Antibody Fv design against 6-carboxy-5,6,7,8-tetrahydropterin synthase

The target is 6-carboxy-5,6,7,8-tetrahydropterin synthase from Anaerosporobacter: MKQDYDFIGKEVYMTKRFSFSAAHQLSGSTRHNDQLHGHNYTVSVTVKGFLNKDGFLIDFDKFESLLYTHVFFKLDHSVLNDHLEPLNPTVEVLTLYLYNEIETCLRICECTENLKIAEITVYETDSFSATIK

The starting design is: VH: QVQLVQSGAEVKKPGASVKVSCKASGYISSNDLFSWVRQAPGQGLEWMGWILYGNGETNYAQKLQGRVTMTTDTSTSTAYMELRSLRSDDTAVYYCARSDKAKGLYLDLWGRGTLVTVSS VL: DIQMTQSPSSVSASVGDRVTITCRASQGIFSFLAWYQQKPGKAPKLLIYAASKLQSGVPSRFSGSGSGTDFTLTISSLQPEDFATYYCQQYFTILLTFGGGTKVEIK

Predicted complex (target, then binder):
Amino acid sequence: MKQDYDFIGKEVYMTKRFSFSAAHQLSGSTRHNDQLHGHNYTVSVTVKGFLNKDGFLIDFDKFESLLYTHVFFKLDHSVLNDHLEPLNPTVEVLTLYLYNEIETCLRICECTENLKIAEITVYETDSFSATIK
Amino acid sequence: QVQLVQSGAEVKKPGASVKVSCKASGYISSNDLFSWVRQAPGQGLEWMGWILYGNGETNYAQKLQGRVTMTTDTSTSTAYMELRSLRSDDTAVYYCARSDKAKGLYLDLWGRGTLVTVSS
Amino acid sequence: DIQMTQSPSSVSASVGDRVTITCRASQGIFSFLAWYQQKPGKAPKLLIYAASKLQSGVPSRFSGSGSGTDFTLTISSLQPEDFATYYCQQYFTILLTFGGGTKVEIK
Repeated sequence: MKQDYDFIGKEVYMTKRFSFSAAHQLSGSTRHNDQLHGHNYTVSVTVKGFLNKDGFLIDFDKFESLLYTHVFFKLDHSVLNDHLEPLNPTVEVLTLYLYNEIETCLRICECTENLKIAEITVYETDSFSATIK
Repeated sequence: QVQLVQSGAEVKKPGASVKVSCKASGYISSNDLFSWVRQAPGQGLEWMGWILYGNGETNYAQKLQGRVTMTTDTSTSTAYMELRSLRSDDTAVYYCARSDKAKGLYLDLWGRGTLVTVSS
Repeated sequence: DIQMTQSPSSVSASVGDRVTITCRASQGIFSFLAWYQQKPGKAPKLLIYAASKLQSGVPSRFSGSGSGTDFTLTISSLQPEDFATYYCQQYFTILLTFGGGTKVEIK
């Protein structure tokens, strides 16, 4: 029977994209980077885990609401230097910061037993990004 | 040290509008969210919406969509709430309250309230 | 919308009593819950945020507990100044909601 197949034991990856606008000021850089300036960041959050009996990895509305309200809303229309001090708020440092904040958020919601971060990618521009796996 | 100073009590007729002000004394940042919360006589607290001080982004309670407008004037450190098409059940004390977007949306500072009475 | 249900609606108590107030959310809100105290004719005052964290300047006789859907505010030894109405409020979403309130009255 070709219609019968078992999803149990199949690890699935899922990606949600978030956006926020923020300013930053870099130290030890060129003149334009040593002044406060802004970017529209896009963040790709990939999680992995196993499907439940109903074919869901997690409740996506709750997951999106959790990350939006408690990670990305805090960063939106802010100065990244204030969140990342004393570190230089490069896109690389921002990526590591977001990994930690999202992982902490998942741990608080008790999602980590079945759900792990597979990848975080932060786009400072369409062509410039940093990734942590 | 920051205080939220609200405008004085108002008496309005049904169908009119009211605009309540909330001036911050002391430092406020672009991360400050100002919520408006009302309380009818003998009733509980009802969240009406918030405005982000820095950019004017708003979110309103669904019940009040189309009747409420929240604005800020950054030159005077003042938030405003305007409620239109007033009805008698809009009689309430109107509070402004602040949260720090970076910490969370709990309301750590409150104005004294502004009584708005709607009667014919 | 997340609905917040408080119980009891009122409680009569004596000075020195332990008072417990409960708050239930219509869906899980983790620990994104605040408690407020309001005295007659006054604005509300923040007591507790993050379900259990005491706001600066709030007496240690106030405590909060719970996560998920069920939350408790406890006053370990009621004082005369604690006769007030208490409200819970969720901030898991950006659309905030309050509980209906619990009035603590002198017996």

All structures and binding effects here are computed, not measured.

Round 1 makes the replacement heavy L105→H, with residues numbered sequentially along each chain. This CDR-H3 leucine rests against target F73. Once histidine is in the sequence, predicted affinity is much lower, and the starting sequence remains the working design. The variant has no reliable placement on the target. A polar ring is probably a poorer partner than leucine for the nonpolar phenylalanine.

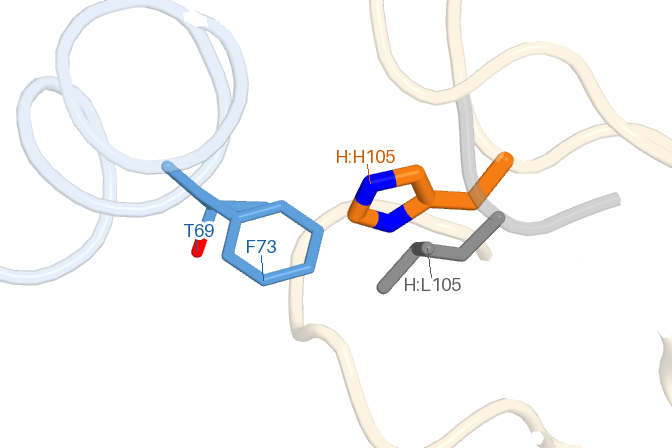
Heavy L105→H beside target T69 and F73, with the old side chain gray, the new one orange and target residues blue. Throughout, dashed lines are the polar contacts of just the one model drawn; the discussion ignores those that don't recur across predictions.

Round 2 pairs heavy L33→M in CDR-H1 with light F30→Y in CDR-L1. The leucine touches target F73, and the phenylalanine lies against target K62, L66 and C109. Relative to the working design, computed affinity decreases sharply, and both replacements are dropped. No dependable structure emerges, so this round cannot separate the flexible methionine from the added hydroxyl as causes.

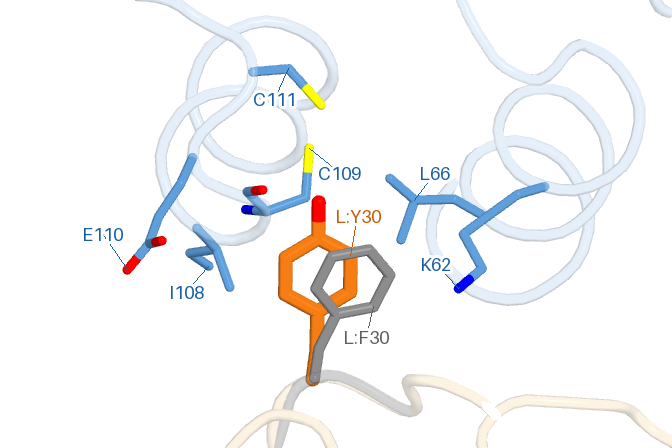
Light F30→Y, overlaid on the earlier pose, with target K62, L66, I108, C109, E110 and C111.

Round 3 combines light F32→Y in CDR-L1 with light Y91→K in CDR-L3. The phenylalanine contacts target L66 and H70, while the tyrosine only grazes target T69 and H70. The modelled complex shows severely impaired binding, and neither replacement stays. Its geometry is uncertain, but either a hydroxyl or a charge could be costly to bury here.

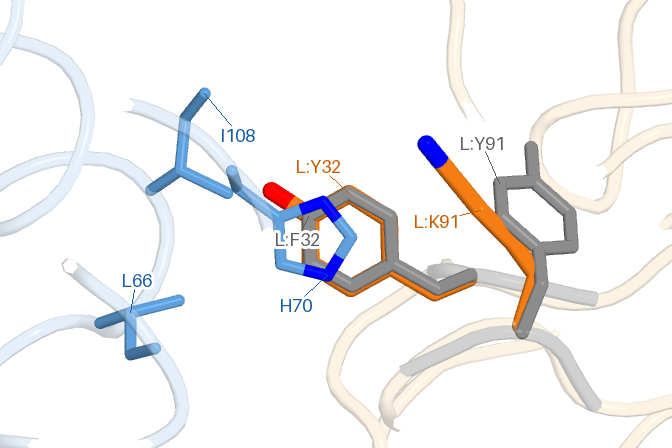
Light F32→Y and Y91→K, overlaid on the earlier pose, with target L66, H70 and I108.

Round 4 tries light F30→V and light Y91→F, changing the ring against target K62, L66 and C109 and the one skimming target T69 and H70. With both in place, expected affinity is lower, and the working design stands. The new contacts cannot be assigned. Valine may be too short to cover the same patch, though losing the tyrosine hydroxyl could also matter.

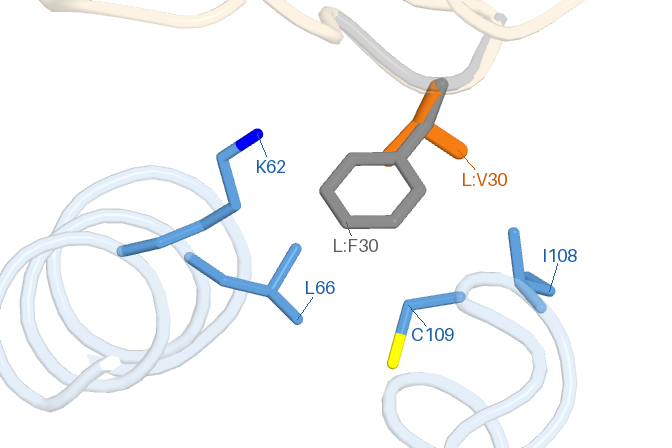
Light F30→V, overlaid on the earlier pose, with target K62, L66, I108 and C109.

Round 5 makes light F30→Y alone, adding a hydroxyl to the ring that meets target K62, L66 and C109. Predicted affinity decreases, so phenylalanine stays. There is no trustworthy pose, but this largely nonpolar patch plausibly suits a large, nonpolar ring. The loss is smaller than in round 2, suggesting that heavy L33→M adds a cost in that pairing.

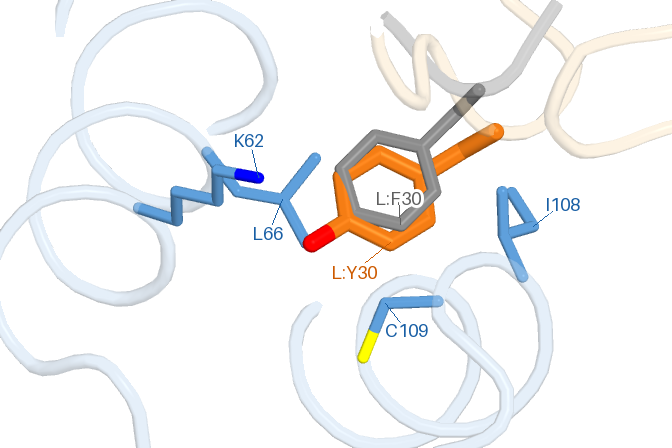
Light F30→Y with target K62, L66, I108 and C109.

Round 6 introduces light F92→I in CDR-L3. The phenylalanine leans on target K62 and L66, and its backbone hydrogen-bonds to target H70. The complex shows much weaker computed binding, and the replacement is discarded. No clear binding arrangement is found. Since isoleucine is also hydrophobic, the ring's shape or reach probably matters.

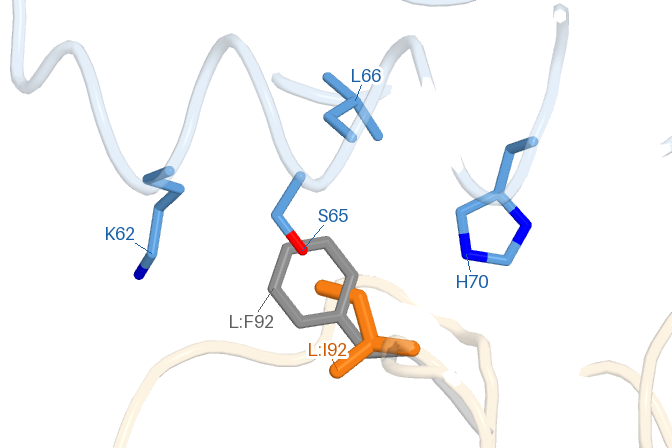
Light F92→I, overlaid on the earlier pose, with target K62, S65, L66 and H70.

Round 7 tests heavy L105→Y, at the leucine beside target F73. Once tyrosine is present, affinity is expected to be far lower, and leucine is retained. The variant cannot be placed with confidence. Taken with the histidine result, this suggests that the site suits an aliphatic side chain better than a rigid ring bearing polar atoms.

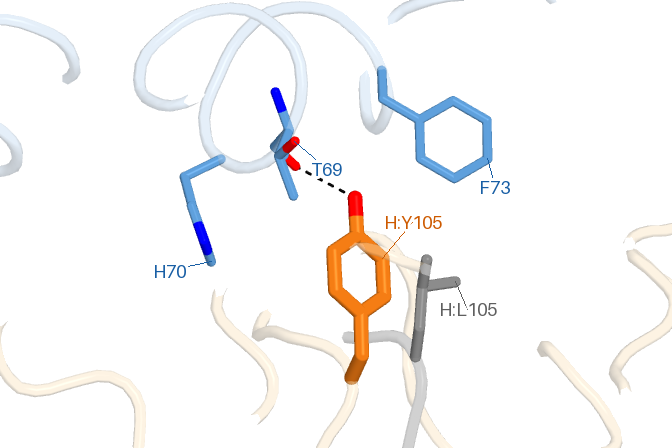
Heavy L105→Y with target T69, H70 and F73.

Round 8 joins heavy N55→H in CDR-H2 with light T93→I in CDR-L3. The asparagine touches and hydrogen-bonds to target H77, while the threonine just brushes target T69. Modelled affinity increases, and both replacements enter the working design. Histidine keeps both interactions with target H77, and isoleucine remains marginal. Heavy L52 now also meets target H77, and heavy K101 trades packing against target K74 for a hydrogen bond to its backbone. The histidine ring may seat its loop more snugly, but neither replacement can be credited alone.

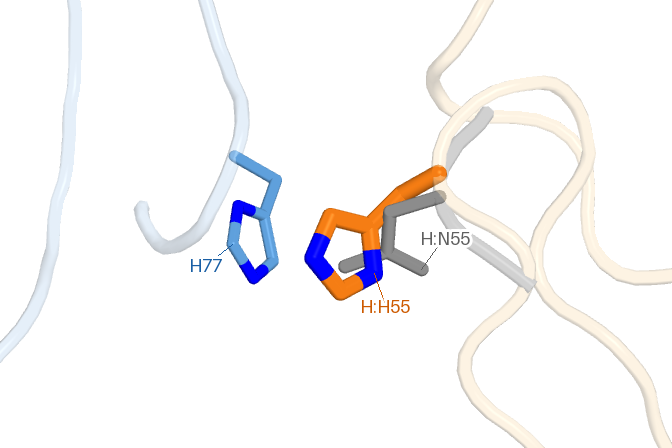
Heavy N55→H with target H77.

Round 9 makes heavy K101→R in CDR-H3. The lysine lies against target F73 and hydrogen-bonds to the backbone of target F73, K74 and D76. The complex shows improved predicted binding, and arginine is carried forward. It bonds to the backbone of target F73, D76 and H77 and packs against target F73 and K74. Contacts of heavy L52 with target H77 and light F30 with target I108 lapse. Arginine's broad, charged tip, with several hydrogen-bond donors, probably suits the backbone carbonyls where the target helix gives way to a loop.

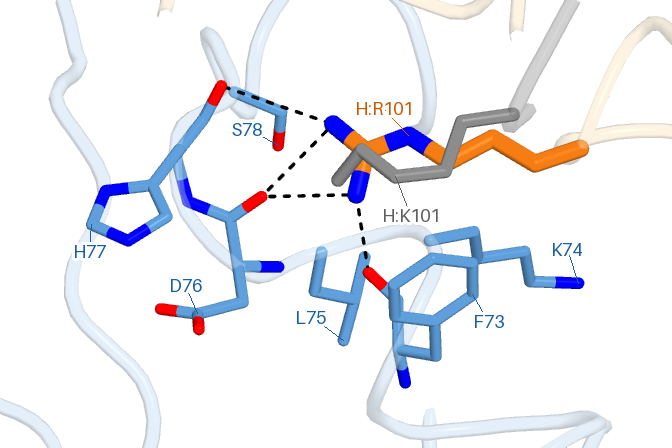
Heavy K101→R with target F73, K74, L75, D76, H77 and S78.

Round 10 introduces light S31→M, at a CDR-L1 serine with no consistent target contact. With methionine in the sequence, computed affinity is higher, and it joins the working design. It reaches target I108 and C109, and light F32 gains contact with target C109, while heavy R101 loses its bond to the target H77 backbone. The long nonpolar side chain likely helps by extending the hydrophobic interface.

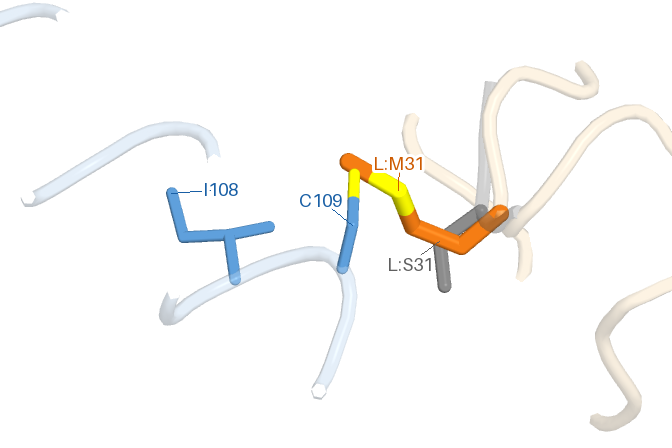
Light S31→M with target I108 and C109.

Round 11 tries light F32→K, replacing a ring that now touches target L66, H70 and C109. Against the working design, predicted affinity falls steeply, so phenylalanine is kept. The antibody adopts a different pose, with lysine bonding to the target H83 backbone and resting against target H83 and Y97. A charge is probably poorly tolerated in the original hydrophobic patch, and the new contacts do not appear to compensate.

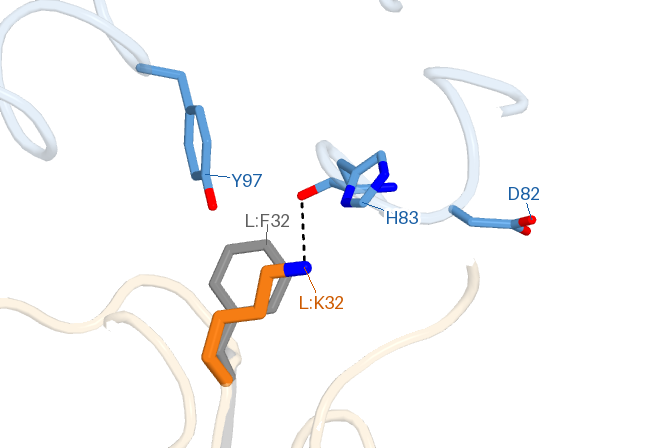
Light F32→K, with the old binder overlaid on the new pose, near target D82, H83 and Y97.

Round 12 combines heavy R101→N and heavy L105→H. Both old residues touch target F73, and the arginine also contacts target K74 and bonds to the backbone of target F73 and D76. The modelled complex shows greatly impaired binding, and the pair is set aside. Both new residues keep the packing contacts, but those backbone bonds disappear. Heavy N31 gains a bond to the target K74 backbone, and light I94 loses contact with target Y68. Asparagine may be too short to stand in for arginine, although heavy L105→H, unfavorable alone in round 1, could explain much of the loss.

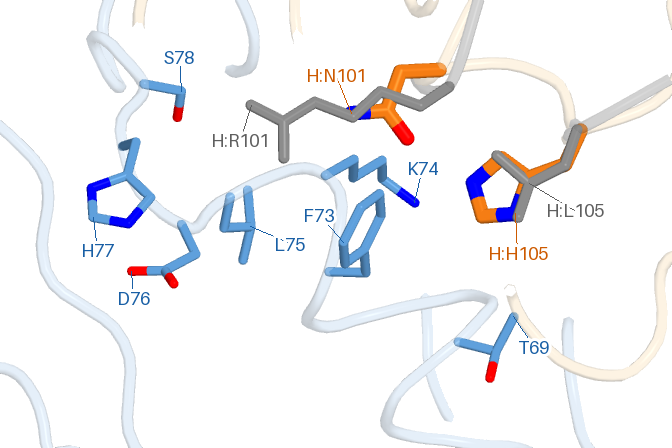
Heavy R101→N and L105→H with target T69 and F73 through S78.

Round 13 pairs heavy E57→Q in CDR-H2 with heavy R101→W. The glutamate sits near the like charge of target D76, and the arginine holds the backbone of target F73 and D76. Once both are made, expected affinity is far lower, and neither is adopted. No reliable structure results. Tryptophan lacks arginine's charge and multiple donors, which may outweigh any relief of repulsion, but the two effects are not separated.

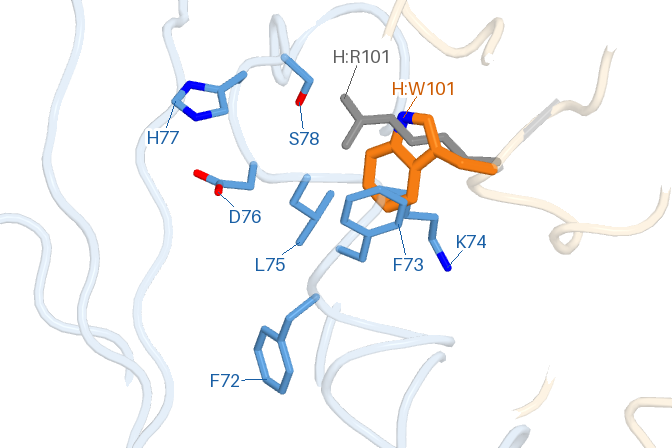
Heavy R101→W, overlaid on the earlier pose, with target F72 through S78.

Round 14 makes heavy R101→M and light F92→D. The arginine engages target F73, K74 and D76. The phenylalanine now lies against target S65 and L66, with its backbone bonded to target T69 and H70. Computed affinity decreases greatly, leaving the working design unchanged. The pose is unresolved. Methionine cannot donate the side-chain hydrogen bonds, and aspartate puts a charge beside a target leucine, so either could be responsible.

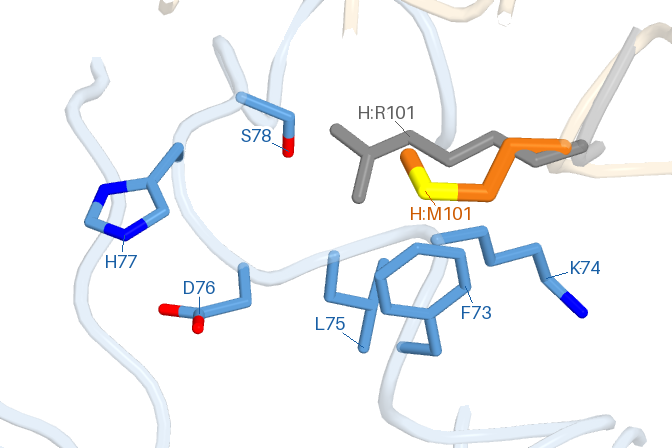
Heavy R101→M, overlaid on the earlier pose, with target F73 through S78.

Round 15 tests heavy R101→S alone, at the arginine that packs against target F73 and K74 and bonds to the backbone of target F73 and D76. The complex shows far weaker predicted binding, and arginine stays. Serine's contacts cannot be established, but it probably lacks the reach and charge to engage the helix end.

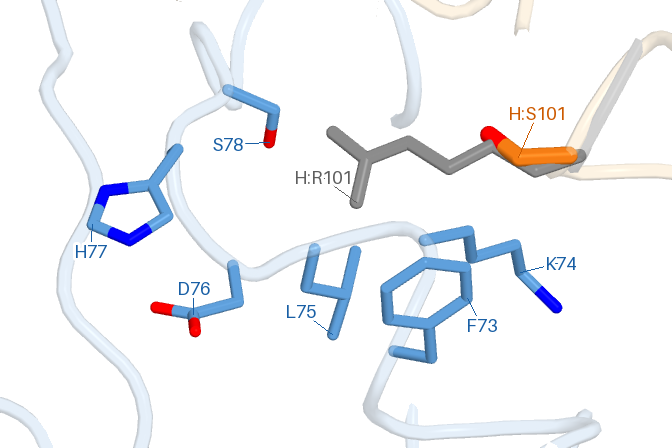
Heavy R101→S, overlaid on the earlier pose, with target F73 through S78.

The best design overall comes from round 10 and carries heavy N55→H, heavy K101→R, light S31→M and light T93→I. It is predicted to bind far better than the start, with a confidently modelled interface.

Its sequence is: VH: QVQLVQSGAEVKKPGASVKVSCKASGYISSNDLFSWVRQAPGQGLEWMGWILYGHGETNYAQKLQGRVTMTTDTSTSTAYMELRSLRSDDTAVYYCARSDRAKGLYLDLWGRGTLVTVSS VL: DIQMTQSPSSVSASVGDRVTITCRASQGIFMFLAWYQQKPGKAPKLLIYAASKLQSGVPSRFSGSGSGTDFTLTISSLQPEDFATYYCQQYFIILLTFGGGTKVEIK

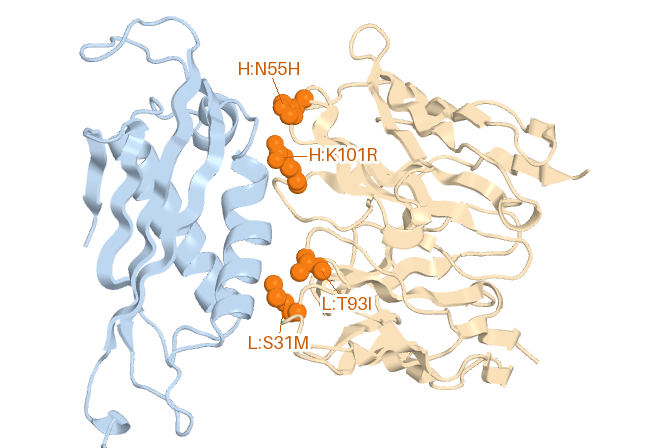
The whole final complex, with the target pale blue, the binder pale orange and side chains that differ from the start as orange spheres.

The predictions favor nonpolar cover over two areas of this target. Target F73 is surrounded by heavy L33, W50 and L105 and light I94, although heavy W50 and light I94 are untested. The surface around target L66, I108 and C109 takes phenylalanines at light 30, 32 and 92, with methionine at light 31 extending the contact.

Among polar contacts, the predictions favor arginine at heavy 101, a long, positive donor to the backbone of target F73 and D76. The preferred model also keeps the backbone of light Y91 and F92 bonded to target H70, and heavy H55 bonded to target H77. That histidine is supported only together with light I93, and whether removing the charge of heavy E57 helps remains open. The results argue against polar rings at heavy 105, short or uncharged residues at heavy 101, and making the three light-chain phenylalanines smaller or more polar.